User: The target is the ribonuclease P protein component of Buchnera aphidicola: MNKNYFFSKKLRLLNYVDINKVYKNHSFFRIKAFQMIILSRLSYLEYPRLCINISKKYIKLSCDRNRIKRLVRESFRKLQYDLIKMDYIILFTSNISNISNIILNRNLGNLWNYYVFPNY

The starting nanobody, numbered sequentially like the target, is: QVQLQESGGGLVQAGGSLRLSCAASGSTFIDYLFGWYRQAPGKQRELVAVIGGNLIQYADSVKGRFTISRDNAKNTVYLQMDSLRPEDTAVYYCNAIPRRGPSGGYWGQGTQVTVSS

Computed backbone of the complex, before any changes:
């Protein structure tokens, strides 16, 4: 098989300049739902990249933040070949630590689906 | 790969309307995210509207005035522009971003829109 679905290092949006571009230059592809916001920006790379920004203000326990990060990364890596090739930042607008993994996975799937090419 | 041809531009008075068309030929139409961009003289090209699977979004400057749509049977993307303003004057470009291929996508040649006061 030629494809792997790992959350490899290239999928990580880490460069401060590139992150700042997503925040500051018209996040035209902004989606807000499920107490989450996706900011996105065309990068012209051959693959999507992800930055996860979870504020301690909203989600105070590190175990909860780590659980949410894991679920976000899992949903992203599984879609990496179907997502539009952009730089993505996911933000949280409230405390969602009490949301179950099943519900959070479903909400993430619905959220990412805005950026997935249709299968026709 | 896809070839894009814009049409529908022209001269219109402020407050008027125009509908731009972007006809796509070649590869499968539905495997693309389509966008309308515009470039005014001396300014950088800017994204105006985008349509893909479930994604429809607009630049803040055109929200409520412009509507992007697609007709899969005609392989055509439209930009309905209402309540036009002189600042909407620009060359409008159609862009198609493929699921597979270059992430910057394919571009049309552009169509001029001029809004007079």
């Amino acid at each position: 098989m030629n494809k792997n679905y790992f959350f490899s290092k290239k999928l990580r949006l880490l460069n401060y300049v590139d992150i700042n571009k997503v925040y500051k230059n018209h996040s035209f592809f902004r989606i807000k739902a499920f107490q989450m916001i996706i900011l996105s920006r065309l990068s012209y790379l051959e693959y999507p990249r992800l930055c996860i920004n979870i504020s301690k203000k909203y989600i105070k326990l590190s175990c909860d933040r780590n659980r949410i990060k894991r679920l976000v990364r899992e949903s992203f890596r599984k879609l990496q070949y179907d997502l539009i090739k952009m730089d993505y930042i996911i933000l949280f607008t409230s405390n969602i630590s009490n949301i179950s993994n099943i519900i959070l996975n479903r909400n993430l799937g619905n959220l990412w689906n805005y950026y997935v090419f249709p299968n026709y | 790969q896809v070839q894009l041809q814009e049409s529908g531009g022209g001269l219109v008075q402020a407050g008027g309307s125009l509908r731009l068309s972007c006809a796509a030929s070649g590869s499968t139409f539905i495997d693309y995210l389509f966008g309308w961009y515009r470039q005014a003289p001396g300014k950088q090209r800017e994204l105006v509207a985008v349509i893909g699977g479930n994604l429809i979004q607009y630049a803040d400057s055109v929200k409520g005035r412009f509507t992007i749509s697609r007709d899969n049977a005609k392989n055509t993307v439209y930009l309905q522009m209402d309540s036009l303003r002189p600042e909407d004057t620009a060359v409008y470009y159609c862009n198609a971003i493929p699921r597979r291929g270059p992430s910057g996508g394919y571009w049309g040649q552009g169509t001029q829109v001029t809004v007079s006061s």

Model: None of these binders has been made or tested, so every structure and binding effect is a prediction.

User: Take L55Y+R99H. Binder L55 contacts target F29, while R99 salt-bridges target D82 and hydrogen-bonds around F117. Does this mutant outperform the start?

Model: No, it is predicted to underperform, so the start remains the running best. No reliable pose emerges, and neither change can be blamed alone.

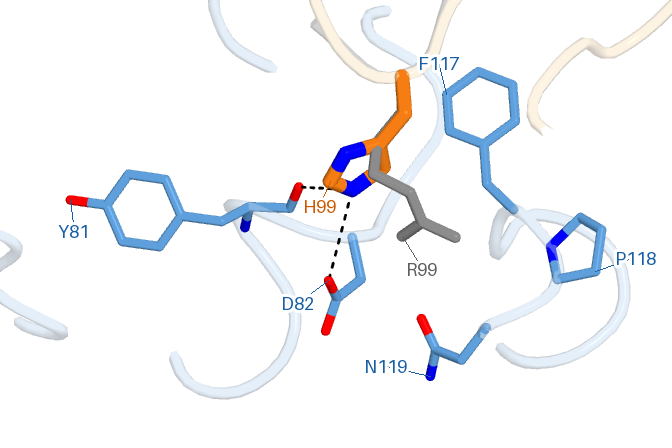
R99H near target D82 and F117, with the old side chain gray, the new orange and target residues blue. Throughout, dashed lines are the polar contacts of just the one model drawn; the discussion ignores those that don't recur across predictions.

User: In Y32D+V50L+L55V+Y58M, the replaced V50 meets target F28 and F29, L55 meets F29, Y32 grazes F117 and Y58 grazes F28. Would it hold more firmly?

Model: No, less firmly in the model, and it is dropped. Its placement is uncertain, though reshaping the contacts with the target's phenylalanines may be costly.

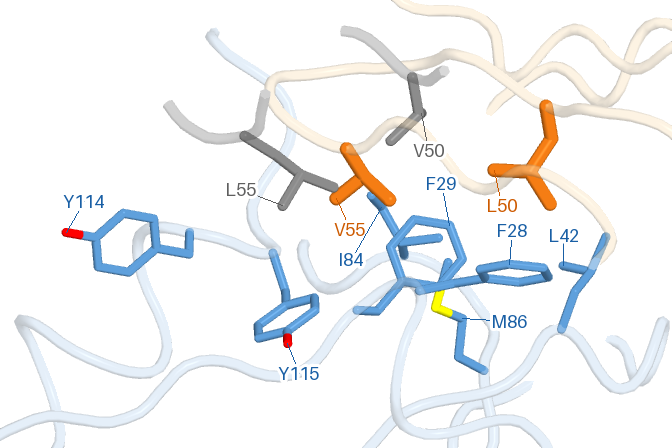
L55V and V50L near target F28, F29 and Y114.

User: With I30V+G53N, where I30 rests against target Y120 and G53 skims P118, is binding predicted to drop?

Model: No, it should stay about level, so the start is retained. V30 keeps target Y120 and N53 leans on P118, apparently adding little.

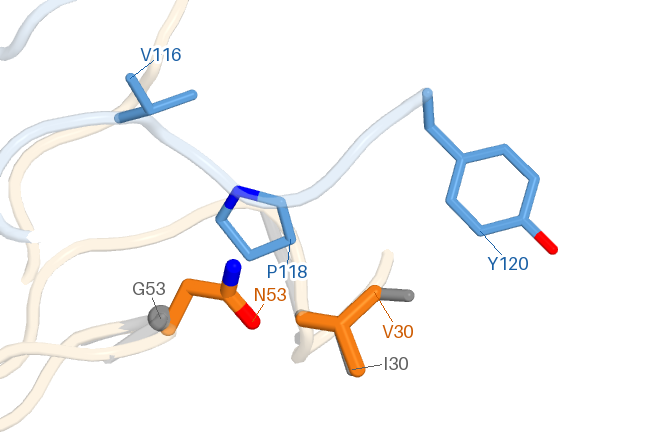
I30V and G53N beside target P118 and Y120.

User: Y58 grazes target F28, and G105 has no steady contact. What does Y58R+G105D do?

Model: It enhances predicted binding and becomes the running best. R58 and D105 only brush target F28 and Y44. Binder L55 gains a backbone hydrogen bond with target Y114, while Q57 loses one to F29. These contacts don't clearly explain the gain.

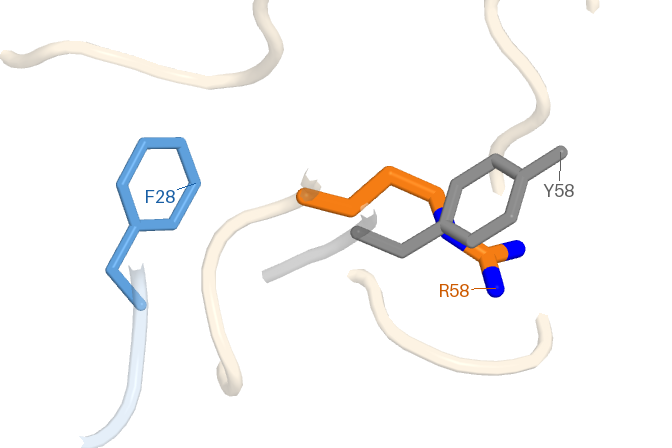
Y58R beside target F28.

User: Does I30Y+P102E beat that? I30 lies against target Y120, and P102 just reaches E46.

Model: No, it is predicted to underperform and is discarded. The pose is unreliable, but a glutamate near target E46 could be repelled.

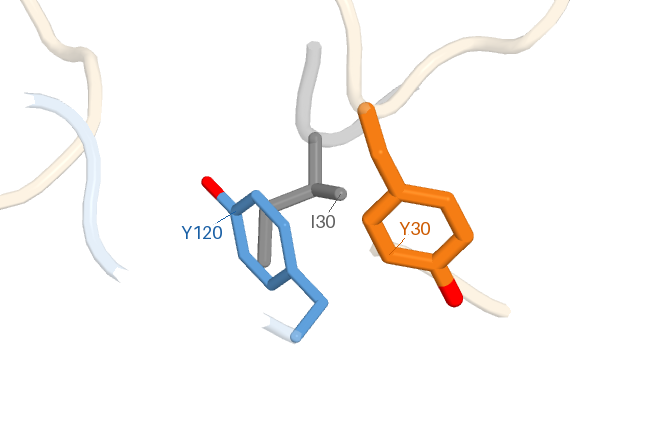
I30Y beside target Y120.

User: G101's backbone hydrogen-bonds to target K85, and S103 bonds to Y44 and E46. Would G101A+S103D grip more tightly?

Model: No, the modelled grip weakens, with no dependable pose, so neither stays. The loop may need glycine's flexibility, or aspartate may repel target E46.

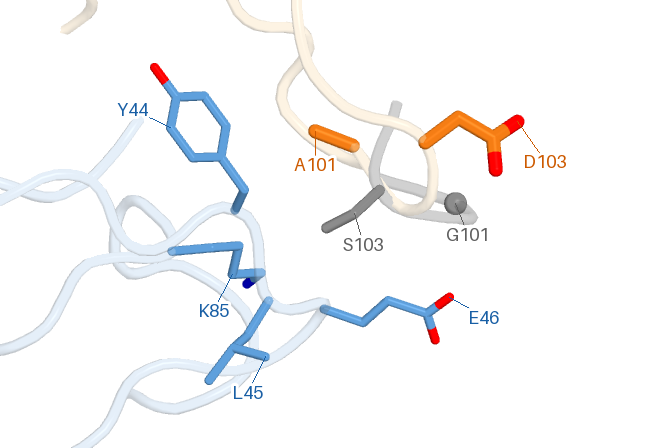
S103D and G101A near target Y44, E46 and K85.

User: D31 skims target F117, and L55 now contacts F29, I84, Y114 and Y115. Does D31K+L55V lower binding?

Model: Yes, a drop is predicted, and it is set aside. The pose is unclear, but valine may be too short for that hydrophobic cluster.

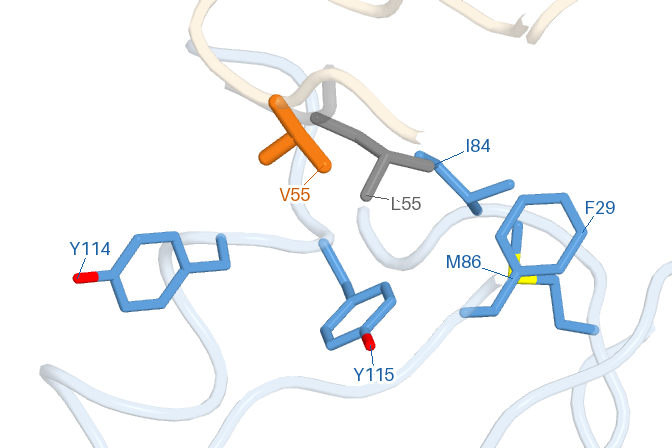
L55V laid onto the earlier pose, near target F29, I84 and Y115.

User: What about D31N+L33V+N54R+S103P? D31 skims target F117, L33 touches I84, N54 meets N113 and Y114, and S103 bonds to Y44 and E46.

Model: Predicted binding improves, making this the running best. The pose shifts: V33 meets target F28 and F117, R54 lies along N113 and Y114, and P103 nestles against Y44, L45 and E46. N31 has no steady partner. Proline may stiffen CDR3 usefully, but no change is isolated.

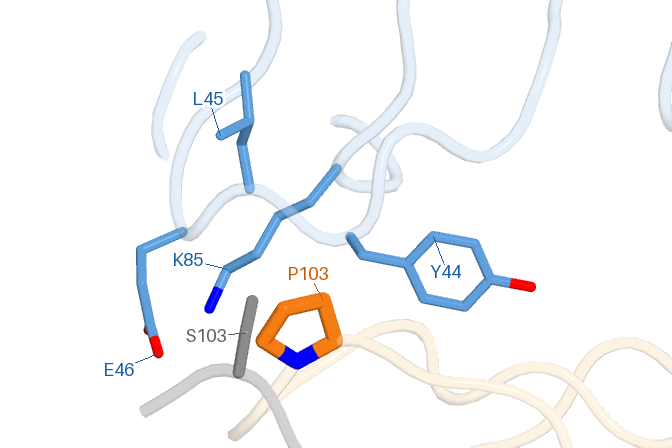
S103P against target Y44, L45 and E46.

User: I97 now sits against target F28. Does I97F outperform the running best?

Model: No, it is predicted to do far worse, so isoleucine stays. No trustworthy pose forms, perhaps because the ring crowds target F28.

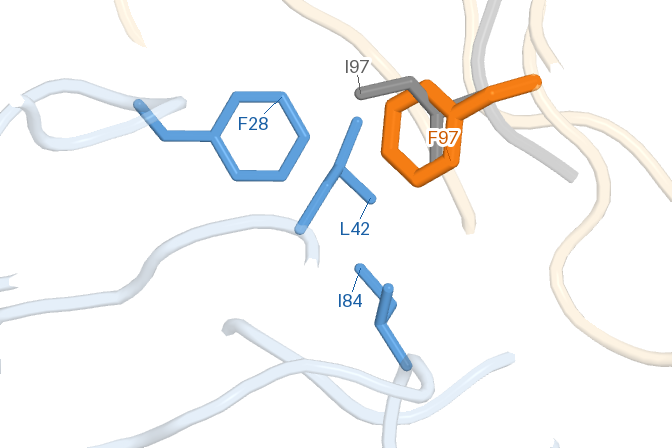
I97F near target F28, L42 and I84.

User: Would I30S+G53D+R54G+R58Y hold more firmly? I30 contacts target Y120, R54 contacts N113 and Y114, and G53 and R58 graze F117 and F29.

Model: No, far less firmly by prediction, and it is rejected. The pose is unresolved, though serine and glycine plausibly give up useful contact surface.

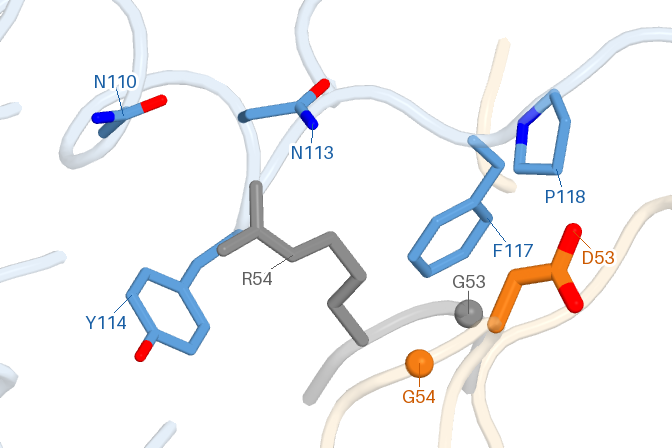
R54G and G53D laid onto the earlier pose, near target N113, Y114 and F117.

User: Suppose R54D alone replaces that arginine beside target N113 and Y114. Does binding fall?

Model: Yes, it is expected to fall, so R54 stays. D54 hydrogen-bonds to target Y120 instead, and binder Q57 loses its bond to the target's F29 backbone. The new bonds probably don't repay the lost contacts.

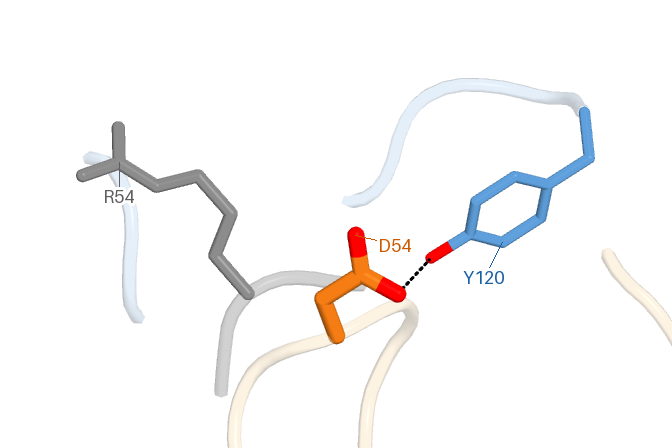
R54D near target Y120, with the old binder laid onto the new pose.

User: V33 touches target F28 and F117, and R54 touches N113 and Y114. What follows from V33E+R54Y?

Model: Predicted binding is greatly reduced, and both are dropped. The placement is doubtful, but burying a charge between the target's phenylalanines is likely costly.

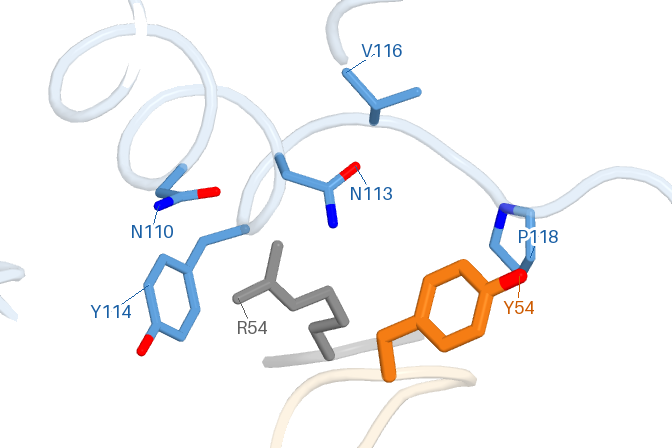
R54Y near target N113, Y114 and P118.

User: R99 lies against target F117 and hydrogen-bonds to its backbone. Does R99G beat the running best?

Model: Yes, by a large predicted margin, and it takes over. G99 only brushes target I84 and F117, but binder R100 now reaches F117 and L55 reaches Y114. Removing the side chain probably lets the loop settle.

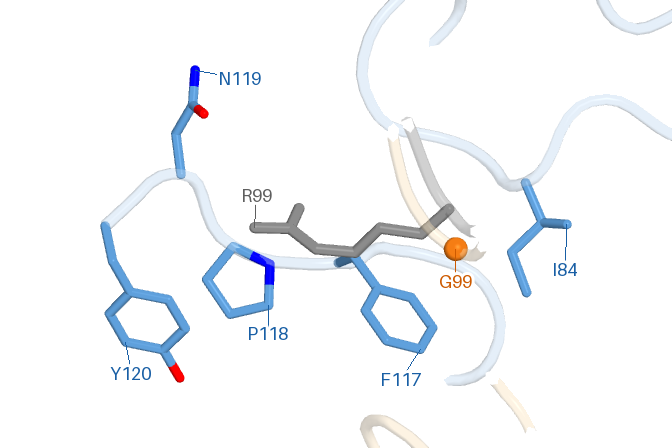
R99G near target I84 and F117.

User: From those contacts, V33 on target F28 and F117 and G99 brushing I84 and F117, would V33L+G99R hold more firmly?

Model: No, much less firmly in the model, so it is discarded. L33 adds target I84 and R99 salt-bridges D82, yet binder R100 loses its packing against F117 and N119. Arginine is the likelier cause, since removing it helps on its own.

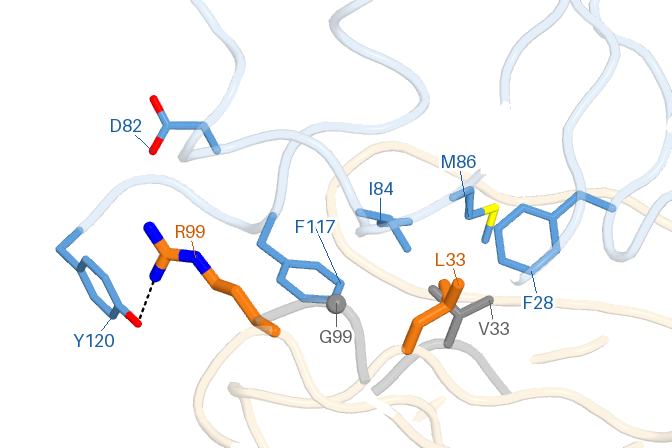
V33L and G99R near target F28, D82 and F117.

User: R54 now touches target N113, and P98 grazes I84. Does R54H+P98R weaken binding?

Model: No, binding is predicted to rise, and this becomes the running best. H54 fits against target N113, Y114 and P118 and hydrogen-bonds to V116's backbone, while R98 merely grazes I84. The compact polar ring looks responsible, though it isn't tried alone.

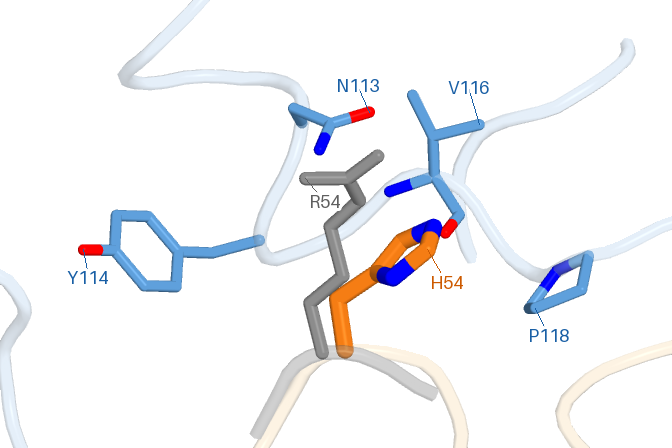
R54H among target N113, Y114, V116 and P118.

User: What is the effect of I30F+Q57W+I97V+D105Y? I30 meets target Y120, Q57 bonds to F29's backbone, I97 meets F28, and D105 touches L42 and bonds to Y44.

Model: Predicted binding falls sharply, so none is kept. Without a credible pose, lost hydrogen bonds and added bulk are only suspects.

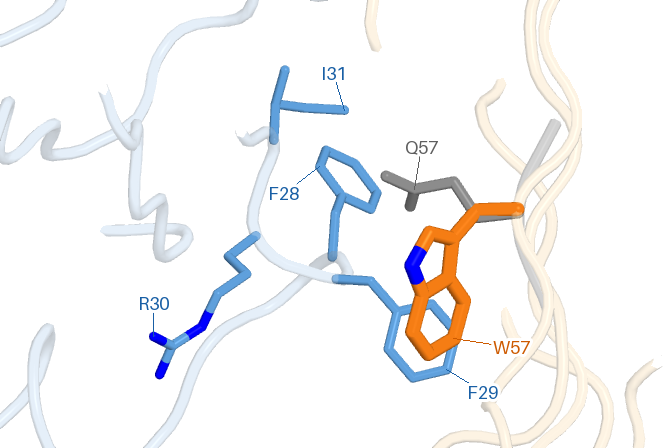
Q57W laid onto the earlier pose, near target F28, F29 and R30.

User: Does P103F+D105Y outperform the running best? P103 contacts target Y44, L45, E46 and K85, and D105 contacts L42 and Y44.

Model: No, it is predicted to fall far short and is dropped. F103 loses target K85, Y105 loses L42 and the Y44 hydrogen bond, and binder V33 and L55 leave F28. The rings probably displace the binder.

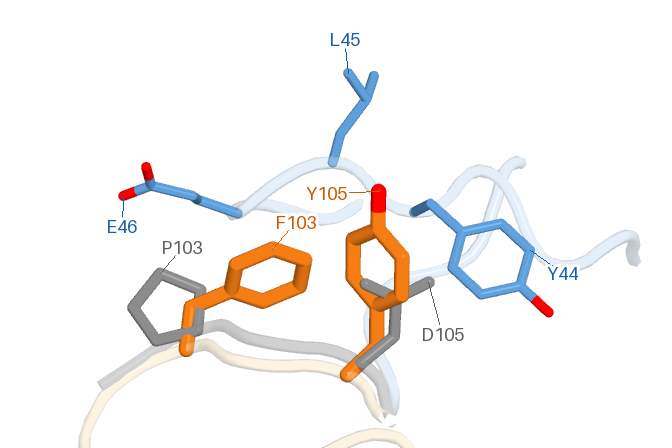
P103F and D105Y near target Y44, L45 and E46, with the old binder laid onto the new pose.

User: R58 skims target F29, and G99 skims I84 and F117. Would R58K+G99L hold more firmly?

Model: No, far less firmly as modelled, so it is rejected. K58 still skims target F29 and L99 presses on I84 and F117, but binder H54 loses Y114, V116 and P118. Bulk at 99 again seems to disturb other contacts.

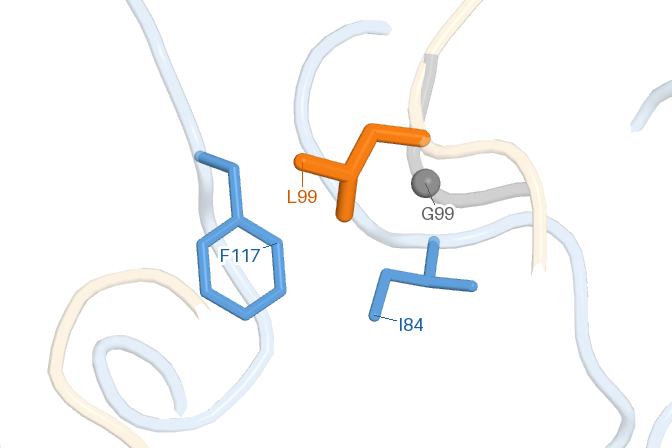
G99L beside target I84 and F117.

User: Which design is best overall?

Model: The one carrying D31N+L33V+N54H+Y58R+P98R+R99G+S103P+G105D, with a confident modelled interface and far better predicted binding than the start: QVQLQESGGGLVQAGGSLRLSCAASGSTFINYVFGWYRQAPGKQRELVAVIGGHLIQRADSVKGRFTISRDNAKNTVYLQMDSLRPEDTAVYYCNAIRGRGPPGDYWGQGTQVTVSS

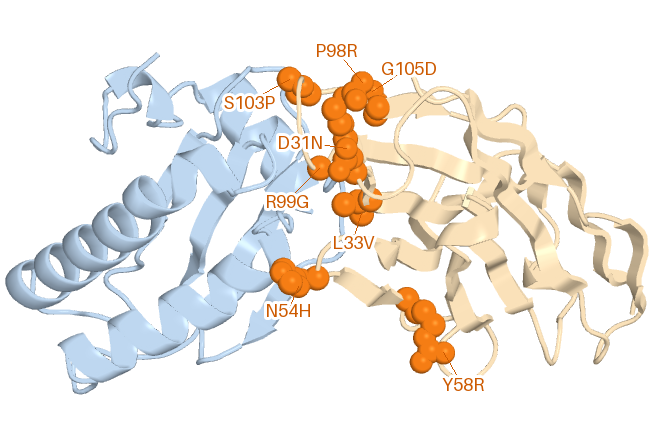
The final complex, with the target pale blue, the binder pale orange and changed side chains as orange spheres.

User: What does this target want from a binder?

Model: The predictions favor aliphatic side chains around target F28 and F29, supplied by binder V33, L47, V50, L55, A59 and I97, with Q57 bonding to F29's backbone. Along the target's C-terminal stretch, they favor a compact polar ring at binder 54, R100 against target F117 and N119, and isoleucine or valine at binder 30 against target Y120.

In CDR3, they favor glycine at 99, with G101 bonding to target K85, P103 against target Y44 to E46, and D105 bonding to target Y44.

The clearest things to avoid are bulk at binder 99, even when it offers a salt bridge, phenylalanine at 97 and aspartate at 54. Charge at 33, valine at 55 and aromatics at 103 and 105 also look unfavorable, though they appear only alongside other changes.